Student: A tyrosine sits among acidic residues on a helix of our target, a HEPN domain-containing protein from Halocatena. The target sequence is: MDVCMPDSPSPPDPVIELELAYDALNEADVLRKQGGDRGAISRLYYACFHAAQAVLYDRGFDPQTHGTAIRWFGQEVVVPGDASEAAGSFFNEMYDLRTEADYKPPPTANVEALYVRTEVFIDDMAALLGADADTGEE

The starting antibody Fv is: VH: EVQLVESGGGLVQPGGSLRLSCAASGFTSTIYFDTWVRQAPGKGLEWVSVIYFNGRTHYADSVKGRFTISRHNSKNTLFLQMNSLRAEDTAVYYCARTDIRKGAVVWGQGTTVTVSS VL: DIQMTQSPSSLSASVGDRVTITCRASQSINTLLNWYQQKPGKAPKLLIFAATRLQTGAPSRFSGSGSGTDFTLTISSLQPEDFATYYCQQTSSLSPRTFGQGTKLEIK

Predicted complex (target, then binder):
Amino acid sequence: MDVCMPDSPSPPDPVIELELAYDALNEADVLRKQGGDRGAISRLYYACFHAAQAVLYDRGFDPQTHGTAIRWFGQEVVVPGDASEAAGSFFNEMYDLRTEADYKPPPTANVEALYVRTEVFIDDMAALLGADADTGEE
Amino acid sequence: EVQLVESGGGLVQPGGSLRLSCAASGFTSTIYFDTWVRQAPGKGLEWVSVIYFNGRTHYADSVKGRFTISRHNSKNTLFLQMNSLRAEDTAVYYCARTDIRKGAVVWGQGTTVTVSS
Amino acid sequence: DIQMTQSPSSLSASVGDRVTITCRASQSINTLLNWYQQKPGKAPKLLIFAATRLQTGAPSRFSGSGSGTDFTLTISSLQPEDFATYYCQQTSSLSPRTFGQGTKLEIK
Repeated sequence: MDVCMPDSPSPPDPVIELELAYDALNEADVLRKQGGDRGAISRLYYACFHAAQAVLYDRGFDPQTHGTAIRWFGQEVVVPGDASEAAGSFFNEMYDLRTEADYKPPPTANVEALYVRTEVFIDDMAALLGADADTGEE
Repeated sequence: EVQLVESGGGLVQPGGSLRLSCAASGFTSTIYFDTWVRQAPGKGLEWVSVIYFNGRTHYADSVKGRFTISRHNSKNTLFLQMNSLRAEDTAVYYCARTDIRKGAVVWGQGTTVTVSS
Repeated sequence: DIQMTQSPSSLSASVGDRVTITCRASQSINTLLNWYQQKPGKAPKLLIFAATRLQTGAPSRFSGSGSGTDFTLTISSLQPEDFATYYCQQTSSLSPRTFGQGTKLEIK
């Protein structure tokens, strides 16, 4: 079963998930600079996962599996046009790369390029959350 | 070049109110959270409250219902409204900003609150 | 709430000594822990974030290690300017973001 197991026990909170995303990105930076490509790819996936989950939480969705998180991100964030199709494809790509890293190192993966793309992905999700601070609602 | 400057501390009687300000300058990040942290005389650091860039807040149990953290976006100013003050609220109050992307923490110089009859 | 327990509460050491200060969390906080240095009358100063990452401008003699519940700050060769109180803080998404009680480091 592809159940989401949070790194720490906390209630769903979009900005806490975003903080977790940047924490994972920072850990991947350390690992990639030390040559730990397998670990870095895993942390880059979790950075994407937490960033996507932050947006899903903000929209009232609480996925219970990684597959559901990827699917709901596509349906609720990409299809409406709030994120690009490339962002949705990247999230799925990182899930696949994390799975491959667990069994077989991905010797052709460019971890530095993946790090930069992940940073962009998280920053784009953070921008979607910033709408609460600049809404016309009150 | 980044700076936080607290103000508004002073002497107040128990049951009184005080409003602390924290002016931020030189910051370029839009993804951050701000905290108030206090230190009673001769004691350690105690987390008081947090406000995220999107306005979400959390409080320590010791101050819930009495203190309110807020921010004025146009002035880049953080506030702590302190009501129903007690002697145990006597402390130096620091504001701090954490850059969520990088984890960096910048502290202000502190402002002193004394709650005494 | 997550309780943070520092050990020792105080310690005395000589210039050049290797110094170790520990911090224990009451539940796992992964690597979400900061270390601060505070000198008398001054605001705290960040030394280490994310348990192991040295803050820009902090001396390289400071290092952090640990994950989960047990964390260590190490000063590899104590200098006279390291006389201060050191605090750990859990920085996880859990509220409150609690501090350890502090470790006062005195130079013999």

How do they meet?

Tutor: The structures and binding outcomes here are all computed, not measured. Numbering runs sequentially along each chain; binder residues carry VH or VL, and target residues have no prefix. That tyrosine, Y22, lies against VH I31, VH I100 and VH R101. Salt bridges join VH R101 to E119 and D123, VH R56 to D58, and VL R97 to E19.

Student: What happens with VH Y52W, VH H58Y and VH I100L?

Tutor: This design ranks worse than the start. In CDR-H2, the tryptophan keeps V15 but loses tyrosine's hydrogen bond to E19, while VH Y58 gains one to D13. In CDR-H3, the leucine trades E19 for L18. Weaker engagement of E19 may be the cost.

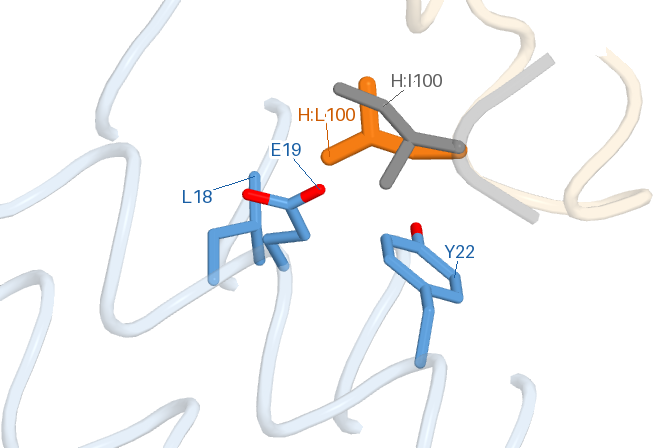
VH I100L beside L18, E19 and Y22, with the old side chain gray, the new orange and target residues blue. These views use one predicted model apiece and draw its polar contacts as dashes; the text follows the consensus of the predictions, so the two can differ.

Student: And VH N54W with VL S93H?

Tutor: They rank far worse, with no reliable placement on the target. VH N54 only grazes V15, L129, D132 and A133, and VL S93, in CDR-L3, grazes S10 and I16. Either bulky ring might crowd the interface.

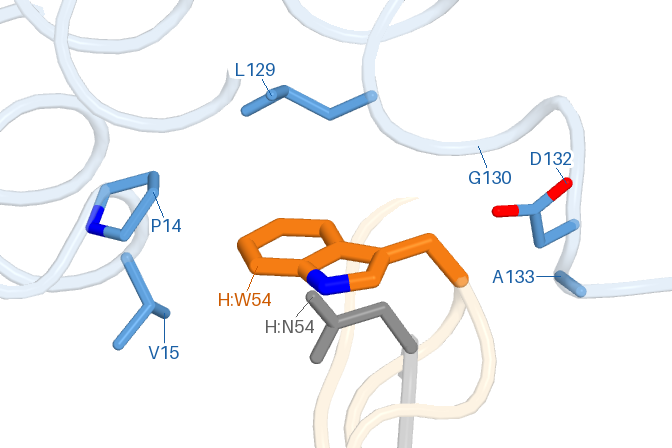
VH N54W near V15, L129 and A133.

Student: What about VH F33V, VH R101N and VL T31S?

Tutor: The set is predicted to be severely damaging, leaving the binding mode uncertain. VH F33 and VL T31 have only marginal contacts, so suspicion falls on VH R101N: short, neutral asparagine cannot replace the salt bridges to E119 and D123.

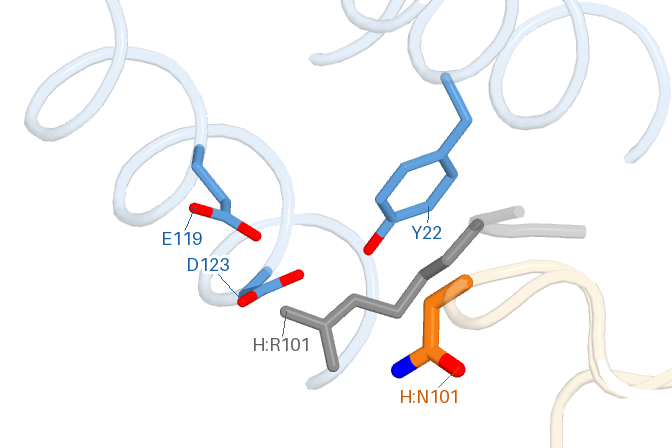
VH R101N with Y22, E119 and D123.

Student: Suppose we make VH R56H and VL N30Q.

Tutor: The ranking is about the same. Histidine gives up P14 and the D58 salt bridge but hydrogen-bonds to D13, which may compensate. The CDR-L1 glutamine merely brushes L20.

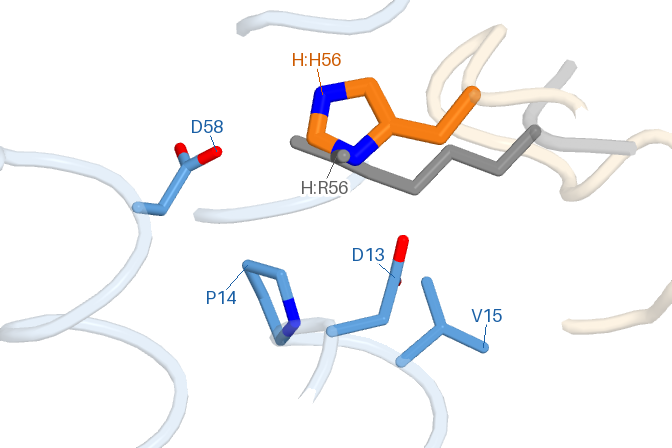
VH R56H among D13, P14 and D58.

Student: How do VH Y52W, VH N54M, VL N30Y and VL L94A fare?

Tutor: They rank better, and all four enter the running best. Flexible, nonpolar methionine settles against V15, L129 and A133, which asparagine scarcely reaches. VL Y30 packs against D7 and P9 and hydrogen-bonds to the P6 backbone. VH W52 keeps V15, while VL A94 makes only light contacts. The added packing plausibly outweighs the lost E19 hydrogen bond.

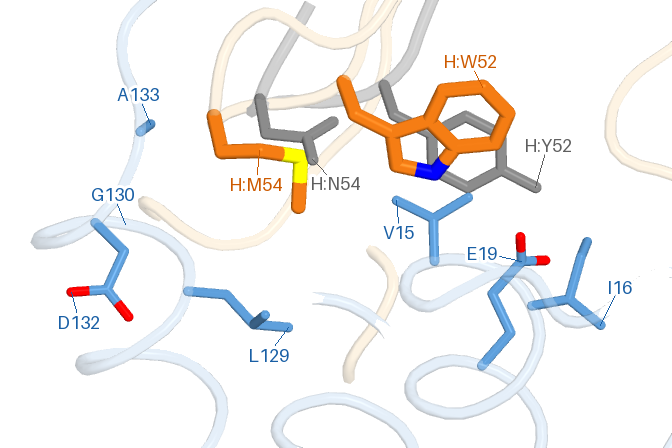
VH N54M and VH Y52W near V15, E19, L129 and A133.

Student: From there, what of VH W52T, VH R101H and VL S93I?

Tutor: This design ranks far worse than the running best. The antibody docks differently: VH H101, lacking arginine's reach and dependable charge, ends up near V15 and T135. VH T52 leaves V15 for E119, and VL I93 meets V120 and D123. These new contacts apparently cannot replace the original arrangement.

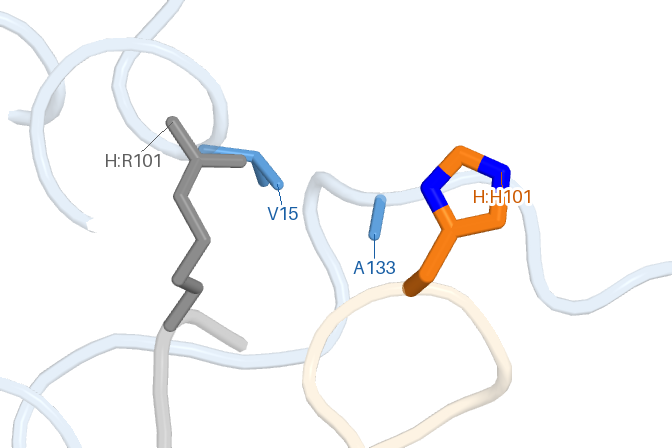
VH R101H near V15 and A133, with the old binder overlaid on the new pose.

Student: What do VH G55A and VL L32S do?

Tutor: They are predicted to be tolerated, without gain, so neither is kept. VH A55 skims T135 as glycine does. Serine drops leucine's packing against L20, suggesting that contact is dispensable.

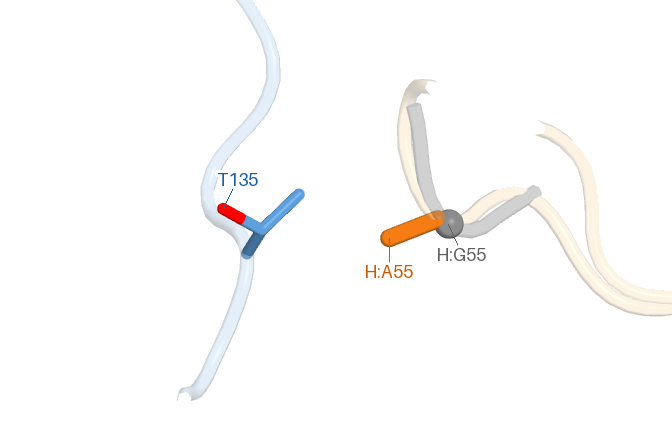
VH G55A beside T135.

Student: And VH F53L with VH R101K?

Tutor: That pair ranks far worse and yields no trustworthy complex. Leucine removes the ring lying against L18, L129 and G130. Lysine keeps the charge but lacks arginine's flat, multiply hydrogen-bonding tip. Either loss could be responsible.

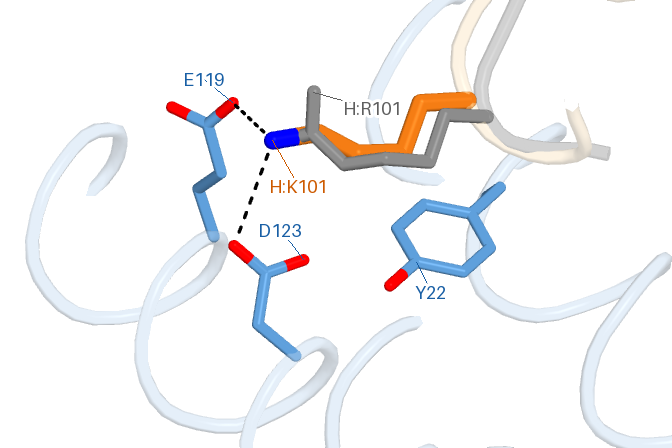
VH R101K with Y22, E119 and D123.

Student: What about VH F33Y, VL Y30H and VL R97L?

Tutor: Together they are predicted to be very damaging. VH Y33 still just brushes E19, and VL H30 retains D7 and P9. The likeliest cause is VL R97L, which removes the salt bridge and leaves E19 without that positive partner.

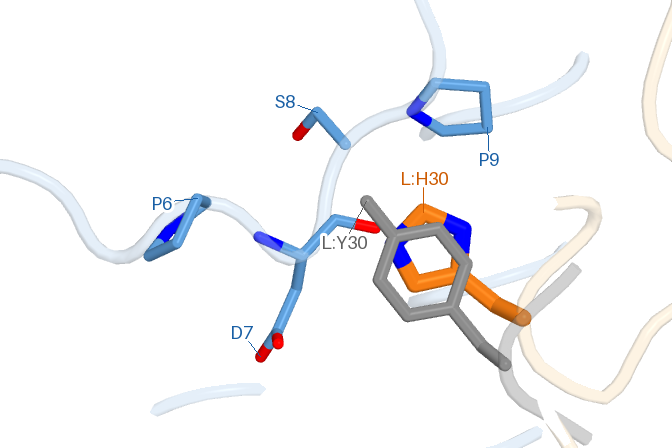
VL Y30H beside P6, D7, S8 and P9.

Student: How about VH F53I with VH I100L?

Tutor: They rank far worse. Isoleucine makes only glancing contacts where phenylalanine packs against L18, L129 and G130, and VH L100 keeps E19 but loses Y22. Both changes appear to loosen the nonpolar center of the interface.

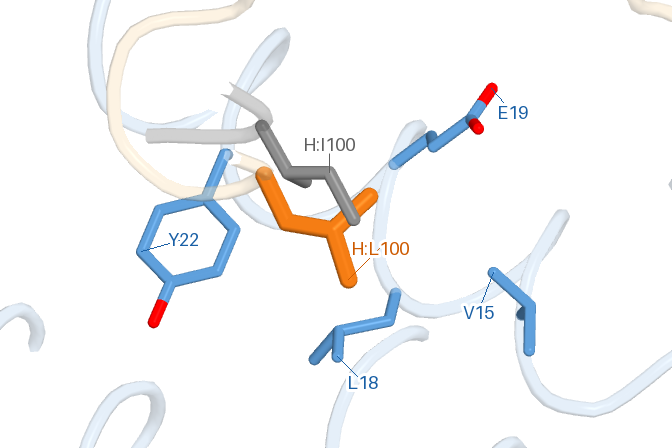
VH I100L with L18, E19 and Y22.

Student: Consider VL Y30H, VL T91V, VL S93D and VL A94G.

Tutor: The design ranks far worse. Histidine keeps D7 but loses P9 and the backbone hydrogen bond, while the three CDR-L3 positions remain loosely near I16. The contacts hardly explain so large a drop, though aspartate may be repelled by this acidic surface.

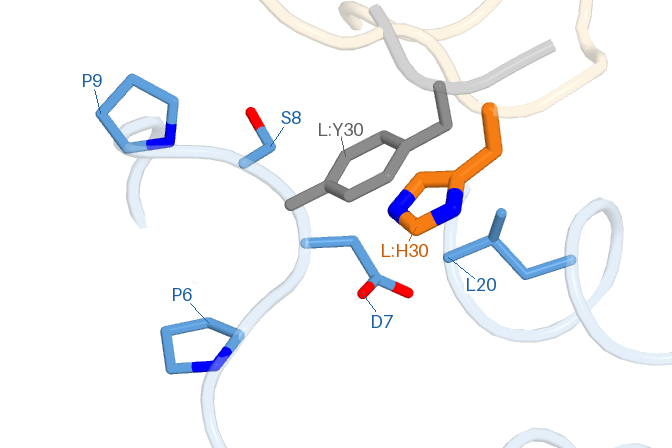
VL Y30H near P6, D7, P9 and L20.

Student: And VL Y30H with VH I31V?

Tutor: The ranking is essentially unchanged, and the running best stays. Valine in CDR-H1 draws back from Y22 and A126, while histidine packs against D7 and hydrogen-bonds to its backbone. So VL Y30H alone probably doesn't explain the earlier drops.

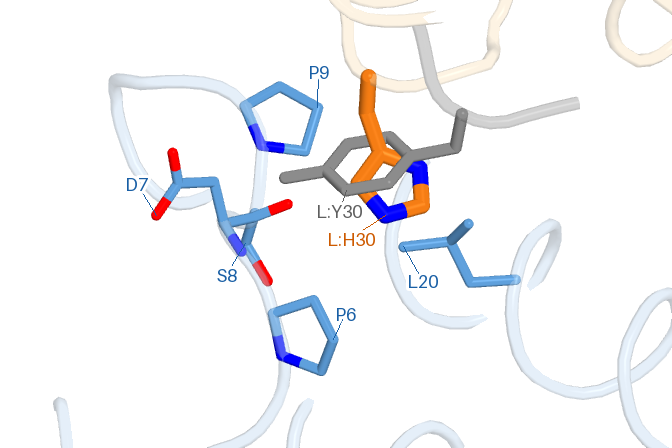
VL Y30H alongside D7, S8 and P9.

Student: What happens with VH H58Y and VL S92W?

Tutor: They are predicted to be advantageous, and both join the running best. Tyrosine hydrogen-bonds to D13 and packs against D13 and V15, where histidine only grazes D13. Tryptophan spreads over D7, S8, P9 and L20, far beyond serine's reach. Both rings add contact surface, so neither gets sole credit.

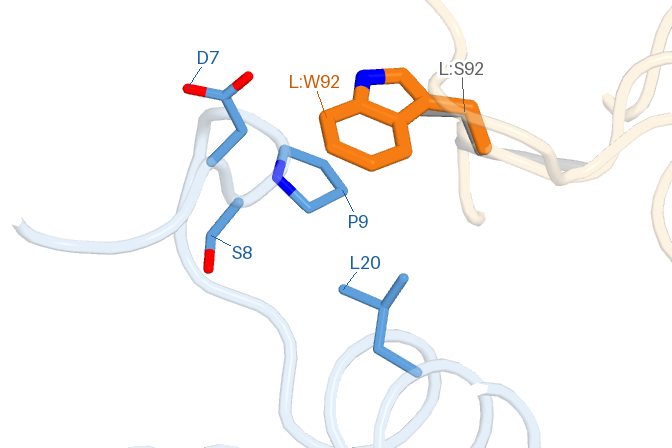
VL S92W with D7, S8, P9 and L20.

Student: Then VH W52H, VH Y58S, VH R101S and VL Y30M?

Tutor: This combination ranks far worse. VH S101 still touches Y22 but loses both salt bridges and the backbone hydrogen bond to N26. VH S58 lets go of D13 and V15, VH H52 loses packing against E19, and VL M30 swaps a hydrogen bond to R43 for contact with D7. The losses probably add up.

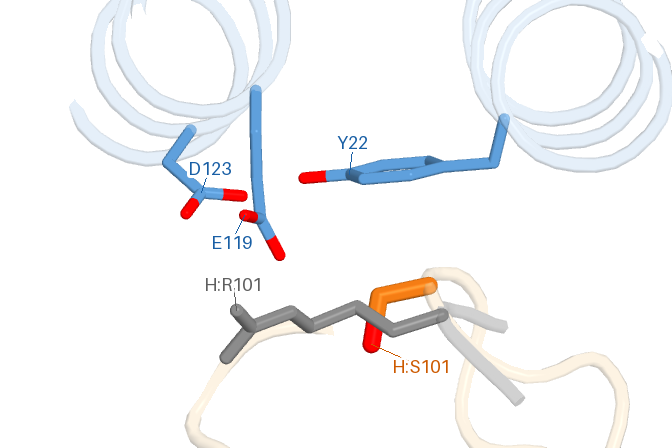
VH R101S with Y22, E119 and D123.

Student: What about VH I31A, VH I100L and VH A104R?

Tutor: They rank better, and the running best takes all three. The pose shifts: alanine keeps Y22 but releases A126, VH L100 packs against Y22 and hydrogen-bonds through its backbone to N26, and VH F53 also reaches Y22. VH R104 has no lasting contact, though its charge may suit an acidic target. VH I100L also appears in two designs that rank worse, so its value may depend on neighbors such as the smaller VH A31.

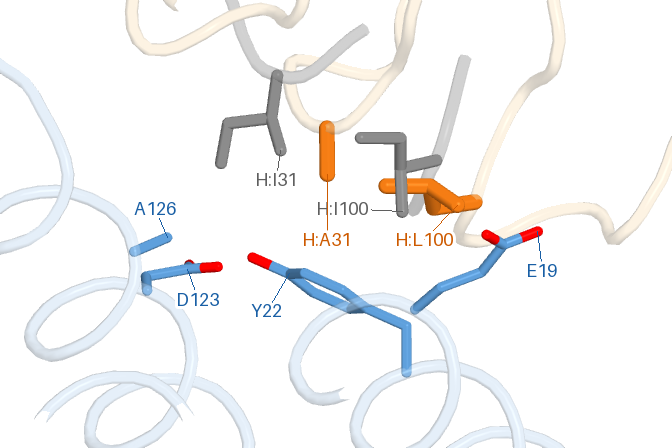
VH I100L and VH I31A around E19, Y22, D123 and A126.

Student: And VH M54L with VL W92L?

Tutor: They are predicted to be highly damaging, with no dependable pose. In the running best, VH M54 lies against L129 and G130, its backbone hydrogen-bonded to that of A131, and VL W92 covers P12. Branched leucine may fit the first spot poorly or be too small for the second.

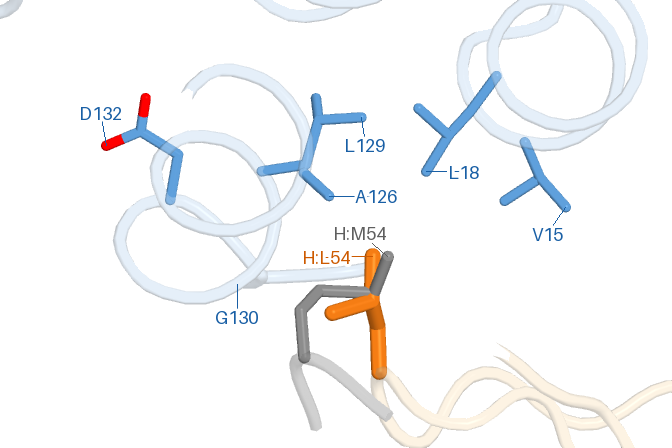
VH M54L near A126, L129 and G130.

Student: What of VH R56N with VH R101Q?

Tutor: These rank far worse, and the placement becomes uncertain. VH R56 pairs with D58 and holds L129. VH R101 pairs with E119, hydrogen-bonds to Y115 and packs against Y22 and L25. Neutral amides cannot form either salt bridge, which likely explains the drop.

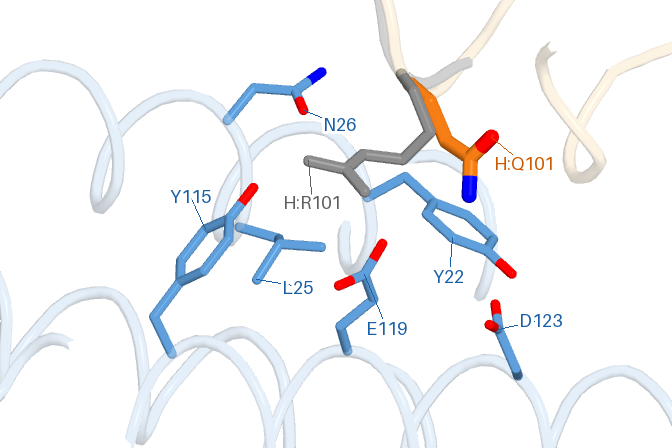
VH R101Q near Y22, Y115 and E119, with the variant overlaid on the earlier design's pose.

Student: Which design is best overall?

Tutor: The one combining VH I31A, Y52W, N54M, H58Y, I100L and A104R with VL N30Y, S92W and L94A. It ranks far better than the start, with a confidently predicted interface: VH: EVQLVESGGGLVQPGGSLRLSCAASGFTSTAYFDTWVRQAPGKGLEWVSVIWFMGRTYYADSVKGRFTISRHNSKNTLFLQMNSLRAEDTAVYYCARTDLRKGRVVWGQGTTVTVSS VL: DIQMTQSPSSLSASVGDRVTITCRASQSIYTLLNWYQQKPGKAPKLLIFAATRLQTGAPSRFSGSGSGTDFTLTISSLQPEDFATYYCQQTWSASPRTFGQGTKLEIK

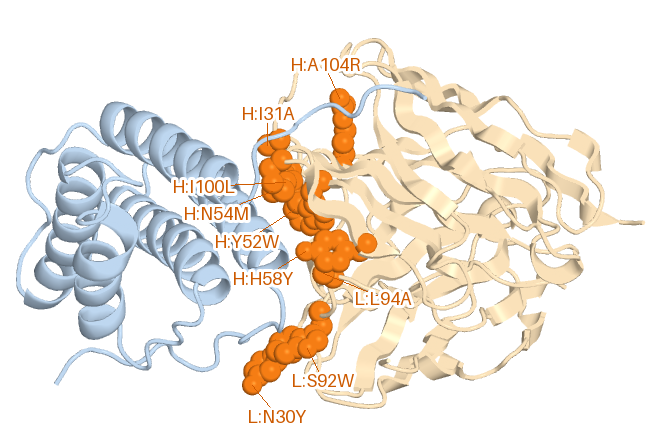
The final complex, with the target pale blue, the binder pale orange and side chains changed from the start as orange spheres.

Student: So what does this target want from a binder?

Tutor: The predictions favor nonpolar packing around Y22, bordered by arginines that meet the acids. Keep VH R101 for E119 and VL R97 for E19; VH R56 and VL R53 add salt bridges to D58 and to D23 and E27. Surround Y22 with small VH A31, aliphatic VH L100 and aromatic VH F53. Place flexible VH M54 against L129, and broad rings at VH W52, VH Y58 and VL W92 along the stretch from P12 to E19.

Avoid replacing VH R101, even with lysine, or losing the VH F53 ring, since every such design ranks far worse. Be wary of tryptophan at VH 54 and added negative charge in CDR-L3. Because the mutations come in groups, each single-residue preference remains an inference.